# Side-chain edits in a minibinder against Protease I

The target was Protease I from Bacteroidota.

Target sequence: MQGKKIAVIAADGFEEIELTGPVWYFRQLGAQVEVVAPKFNPAPARYGLSYPEMSKTHIMAIQYLQPVGWLKFDRTADQVKVSDYDAVFIPGGAWNPDNLRHDKDVIKFIQEFNKSGKLIAAICHAPVVLASADILKGRNLTGFWNIQVDLKNAGGKVTDEPVVVDGNLITSRHPIDVADFSRAVESWLVKAK

Starting binder sequence: MTKEEKFRKIVDKVFELLVKIFAKGDFAKLHKALKMLRPSGSSKKPKELIESLLDSLEEILKE

Predicted starting complex, target first:
């Protein structure tokens, strides 16, 4: 993977192993990996309440529902272009995909990245971000077991497999699949050149 | 077996150990293991550092 550039797109509430494992794997193989977060702004008031101010430099890692630490991000989604990367991957987590899929810069970047034919990979709950980007119609994919119905409703052809590869889309289900996920991403990127 | 093939087997073993540690459900142990994957920033990642990583992950799994 020498000379490859990969973005991992993540917000607060990412599943720690699903980011840290693949990032380590790609870096061992010579890839450059950047952590790209949505631009941090307090959300507008909803239901009479405002969200607390979140970190402007770090995103929160979780394990299941437990906060376990903080990860510094490198850039924000409004600061990146498709030309900056060879691939993008999205970790899951119970909270992270909800924080990503409403962010306009993240959704625009994913849509433009998909149009370019470059690799998009997503694991666990992360495929709901792709559903919000409206890029799943007619695509073969998988995801975490409890969102597979939503992926199907978004027009996807869903199977419950460790890894599904469909053109420029790679998807996986769960932390137990993280090694298979990472190998599929590597294999795709090596073949593309 | 080539050097590249040996390296890939070590990387595969790292993922195997991480999944086993994950399956134990001890969040503190998994976080400890995953912190060891973060770049130190001071050294290249020679084969010996990865083998030391394996030993450390096996010790965490035994705890």

All structures and effects on binding described here were predicted by computation, not measured in a laboratory.

1. The first candidate carried V14I, in binder helix 1, where valine lay against target W24. The modelled interaction got stronger, and this design became the running best. Isoleucine touched the same tryptophan, and its extra carbon probably covered the broad indole ring more fully.

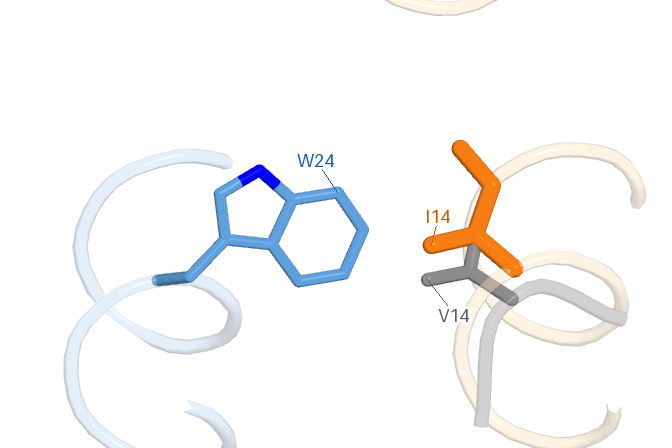
V14I beside target W24, with the old side chain in gray, the new one in orange and the target in blue. Only one of the repeated predictions is pictured each time, with dashes for its possible hydrogen bonds; the text counts only contacts that most of the models share.

2. In helix 2, F27M replaced a phenylalanine that touched target Q63 and Q66 and made a backbone hydrogen bond to Q63. Predicted binding was essentially unchanged, so the running best stood. Methionine preserved these contacts, suggesting that they did not require an aromatic ring.

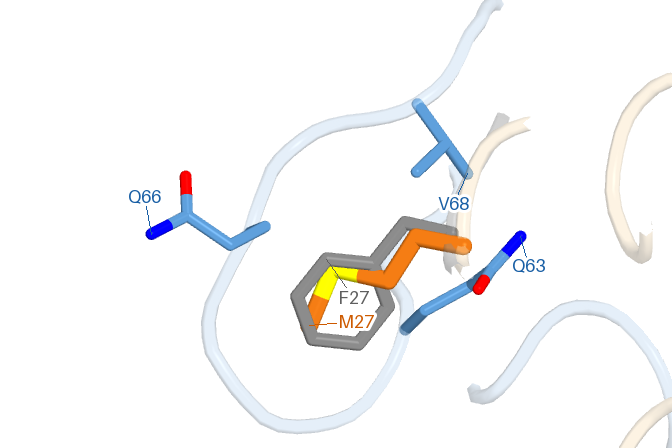
F27M with target Q63, Q66 and V68.

3. F27L exchanged the same phenylalanine, next to target Q63 and Q66, for leucine. The predicted effect was negative. Leucine retained both neighbours and the backbone bond and also reached target Y64, so the contacts did not explain the loss. Its branched shape may have fitted less well than a flat ring or flexible methionine.

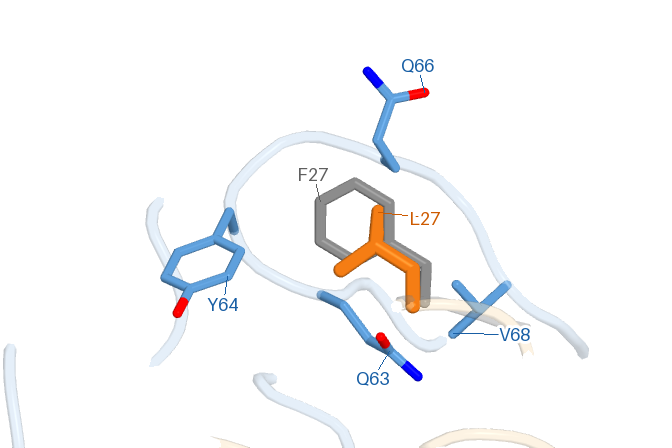
F27L with target Q63, Y64, Q66 and V68.

4. F15Y added a hydroxyl to a helix 1 ring seated among target G21, Y25, V178 and A179. The modelled interaction got weaker. Tyrosine hydrogen-bonded to target S182 and the G21 backbone and touched P22, while binder V11 reached target Q28. The new bonds may not have repaid the cost of burying a polar group in a largely nonpolar pocket.

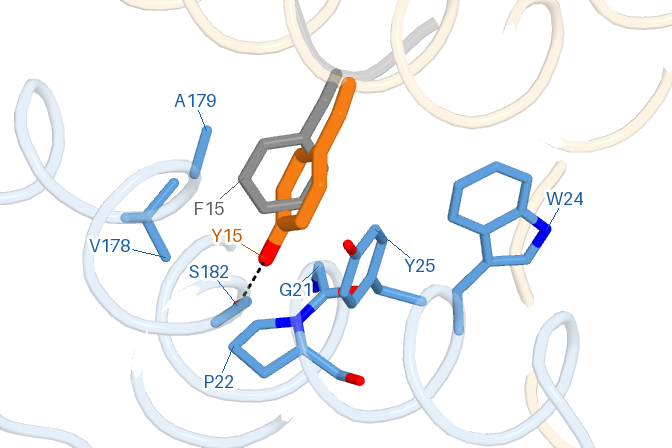
F15Y among target G21, P22, Y25, V178, A179 and S182.

5. F15H put histidine in place of that phenylalanine, between target G21, Y25, V178 and A179. A large predicted loss followed. The binder could not be placed reliably, leaving no contacts to interpret, although a polar imidazole would plausibly suit this pocket poorly.

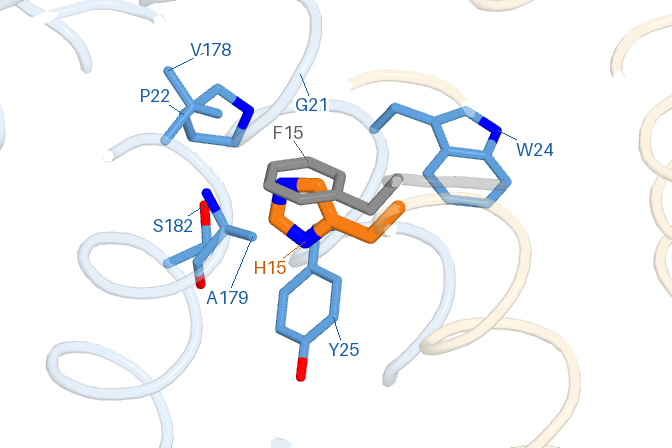
F15H at the site lined by target G21, Y25, V178 and A179.

6. This candidate combined I14M, at the contact with target W24, and P39Q, at a loop proline that only grazed target R27. The result was a predicted loss. Methionine still met W24, but glutamine found no stable partner. Binder R38 gained a salt bridge to target E16 and a contact with T20, whereas binder L37 and L53 parted from target T20 and W24, respectively. Either edit could have disturbed the packing.

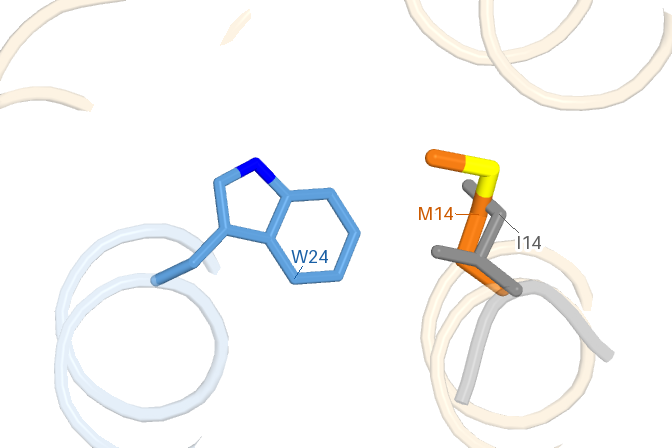
I14M next to target W24.

7. I14V restored valine against target W24, while L30F enlarged a helix 2 leucine that touched target Q63. The modelled interaction became much weaker, and no dependable binding arrangement emerged. Because the starting design had bound in the model with valine, L30F was the likelier cause, perhaps through crowding.

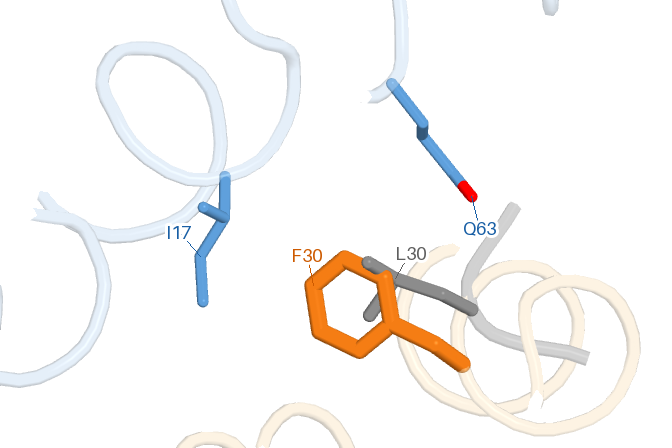
L30F with target I17 and Q63.

8. R38I removed a loop arginine that hydrogen-bonded to the backbone of target W70. The predicted effect was neutral, and the edit was not kept. Isoleucine rested against target T20 and V23, while binder L37 lost its contact with T20. The new nonpolar packing may have roughly offset what was given up.

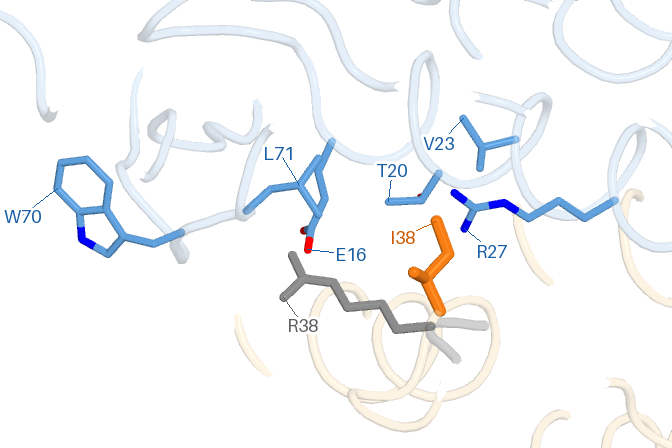
R38I near target T20, V23 and W70.

9. Near the start of helix 1, F7L shortened a side chain that leaned on target Q28. The modelled interaction weakened. Leucine made only glancing contact with target Q28 and L29, so the reach and flat face of phenylalanine were probably useful here.

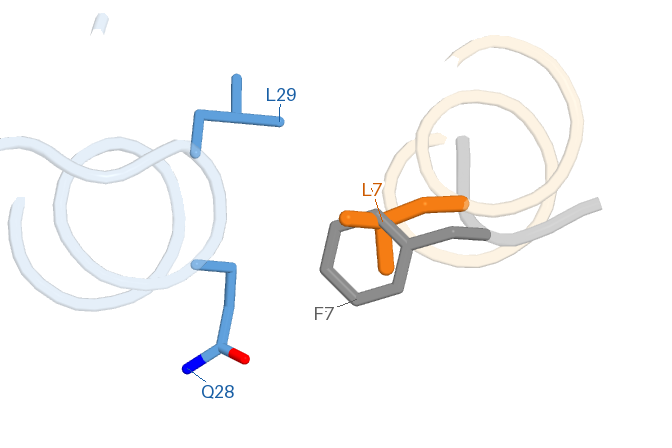
F7L beside target Q28 and L29.

10. At the end of helix 2, L37F introduced a ring where leucine touched target T20 and W24. The predicted effect was strongly negative. Phenylalanine kept both partners, and binder L18 gained a contact with target I17, so the contacts alone offered no explanation. The site may have been too tight for the larger side chain.

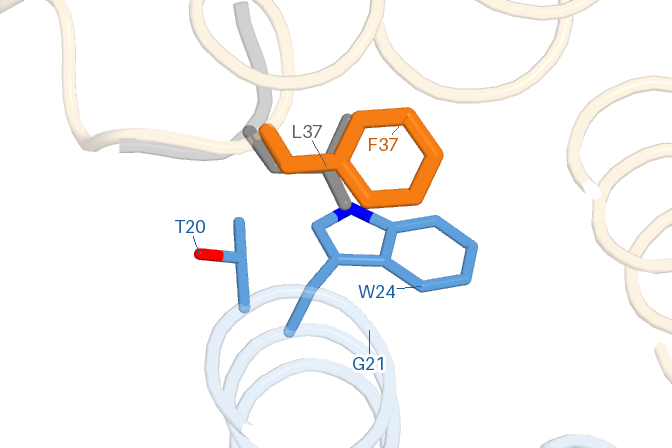
L37F with target T20, G21 and W24.

11. F27W and L30G altered two helix 2 residues that met target Q63, the former also touching Q66. Together they produced a large predicted loss. Tryptophan lay against target Q63 and Y64 without the backbone hydrogen bond, and glycine scarcely reached Q63. Despite new contacts early in helix 1, binder F22 lost target H174 and P175, and binder H31 no longer packed against target E16. Added bulk, a helix loosened by glycine, or both may have shifted the binder.

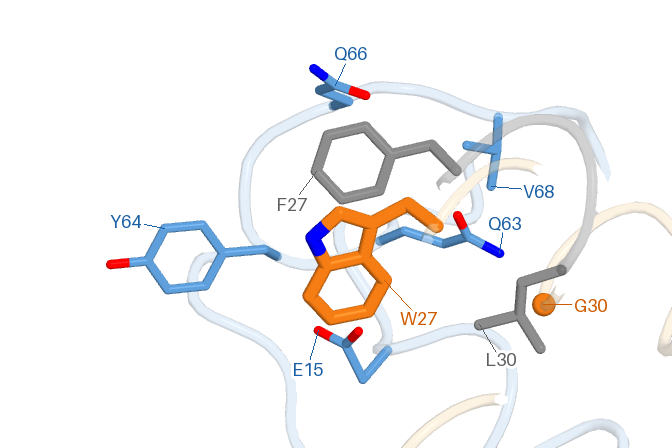
F27W and L30G with target Q63, Y64 and Q66.

12. F15Y and L37Y placed tyrosines where phenylalanine occupied the pocket by target Y25 and leucine met target T20 and W24. The modelled interaction was far weaker, with no trustworthy placement of the binder. The edits were not separated here, but the outcome agreed with the earlier results for a hydroxyl at position 15 and a ring at position 37.

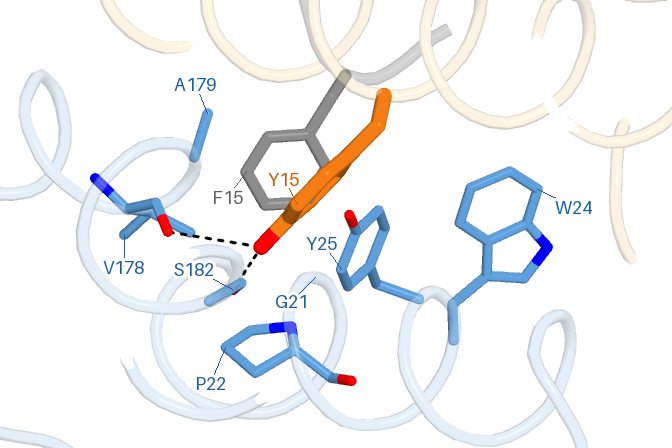
F15Y surrounded by target G21, Y25, V178, A179 and S182.

13. F22Y modified a helix 1 ring in contact with target I17, H174 and P175. Predicted binding stayed about level, and the running best was retained. Tyrosine kept those partners, while binder R8 and F15 gained contacts with target L29 and P22, respectively. The hydroxyl may have remained exposed to water, where it would cost little.

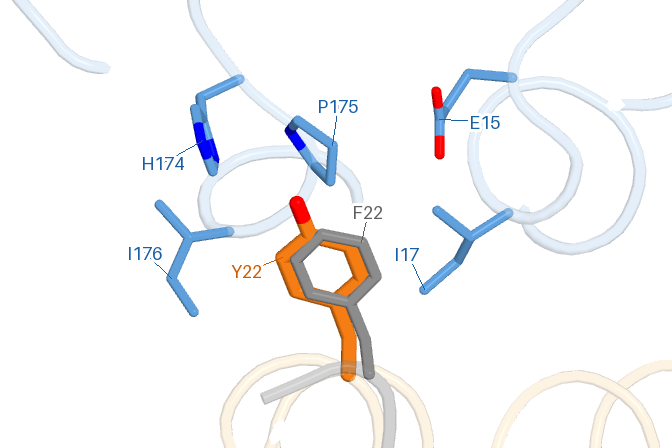
F22Y with target I17, H174, P175 and I176.

14. F15L substituted leucine for the ring lodged among target G21, Y25, V178 and A179. This brought a predicted gain, and the edit joined V14I in the running best. Leucine kept all those partners except V178. Binder R8 and V11 reached target L29 and Q28, respectively, although binder F27 lost target Q66 and binder E16 came close to the like-charged target D180. A smaller side chain that remained nonpolar probably let helix 1 settle more comfortably.

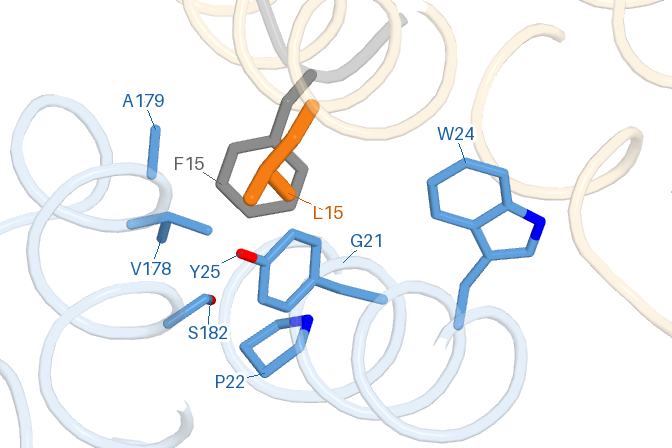
F15L among target G21, Y25, V178 and A179.

15. L37Q made the helix 2 residue next to target T20 and W24 polar, with little change in size. The predicted loss was large, and the model found no convincing bound arrangement. Taken with the aromatic replacements, this suggested that the site needed both the nonpolar character and the modest bulk of leucine.

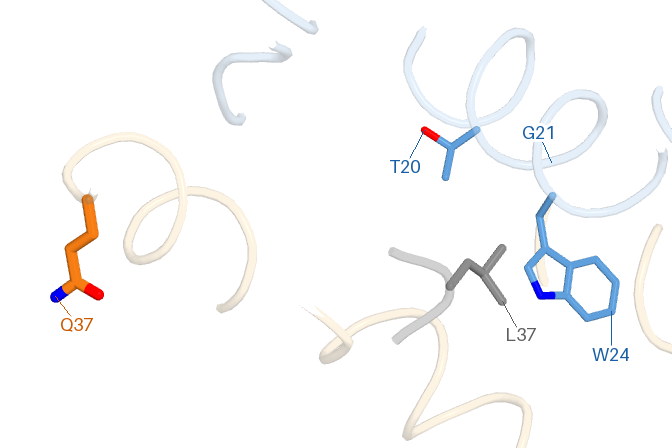
L37Q, overlaid on the earlier design's pose, with target T20, G21 and W24.

16. E16D shortened a binder glutamate in helix 1 that formed a salt bridge with target R183 but lay near target D180. It came with F27M, where phenylalanine now touched target Q63 and Y64. The predicted effect was positive, and both edits entered the running best. Aspartate kept the salt bridge without the close approach to D180, while methionine held the Q63 contact and backbone bond but lost Y64. Since F27M had earlier been neutral, reduced charge repulsion was a plausible reason, though E16D was never tried alone.

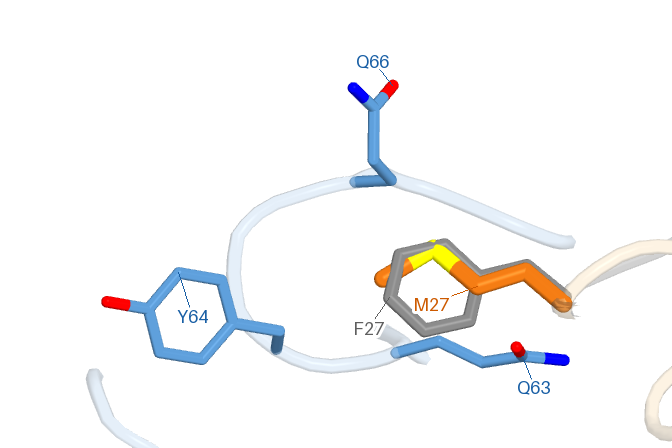
F27M with target Q63, Y64 and Q66.

The best design overall was candidate 16, carrying V14I, F15L, E16D and F27M. Its interface was predicted with confidence, and its modelled interaction was far stronger than that of the starting binder.

Final binder sequence: MTKEEKFRKIVDKILDLLVKIFAKGDMAKLHKALKMLRPSGSSKKPKELIESLLDSLEEILKE

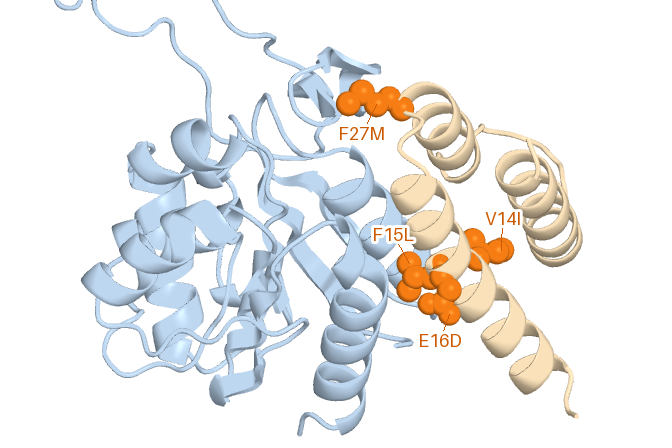
The final complex, with the target in pale blue, the binder in pale orange and the side chains that differ from the start as orange spheres.

The predictions favoured well-fitted aliphatic side chains along the target helix bearing T20, G21, W24 and Y25: isoleucine at binder position 14 and leucine at 15 and 37. Elsewhere on the binder, they preferred phenylalanine to leucine at 7, accepted phenylalanine or tyrosine at 22, and supported keeping leucine at 30. Position 27 took phenylalanine or methionine, with a backbone bond to target Q63.

Binder V11, V19 and L34 supplied further nonpolar contacts, and binder H31 hydrogen-bonded to target E16 and V68, but these positions were never varied. Salt bridges joined binder R8 to target E186 and binder D12 and D16 to target R183, with the shorter acid at 16 apparently staying clear of target D180.

The predictions argued against polar side chains at binder positions 15 and 37, rings at 37 and probably 30, leucine at 27, and the pairs F27W with L30G and I14M with P39Q. Extra contacts or hydrogen bonds did not guarantee a predicted gain, and matching the size and polarity of each site appeared to matter more.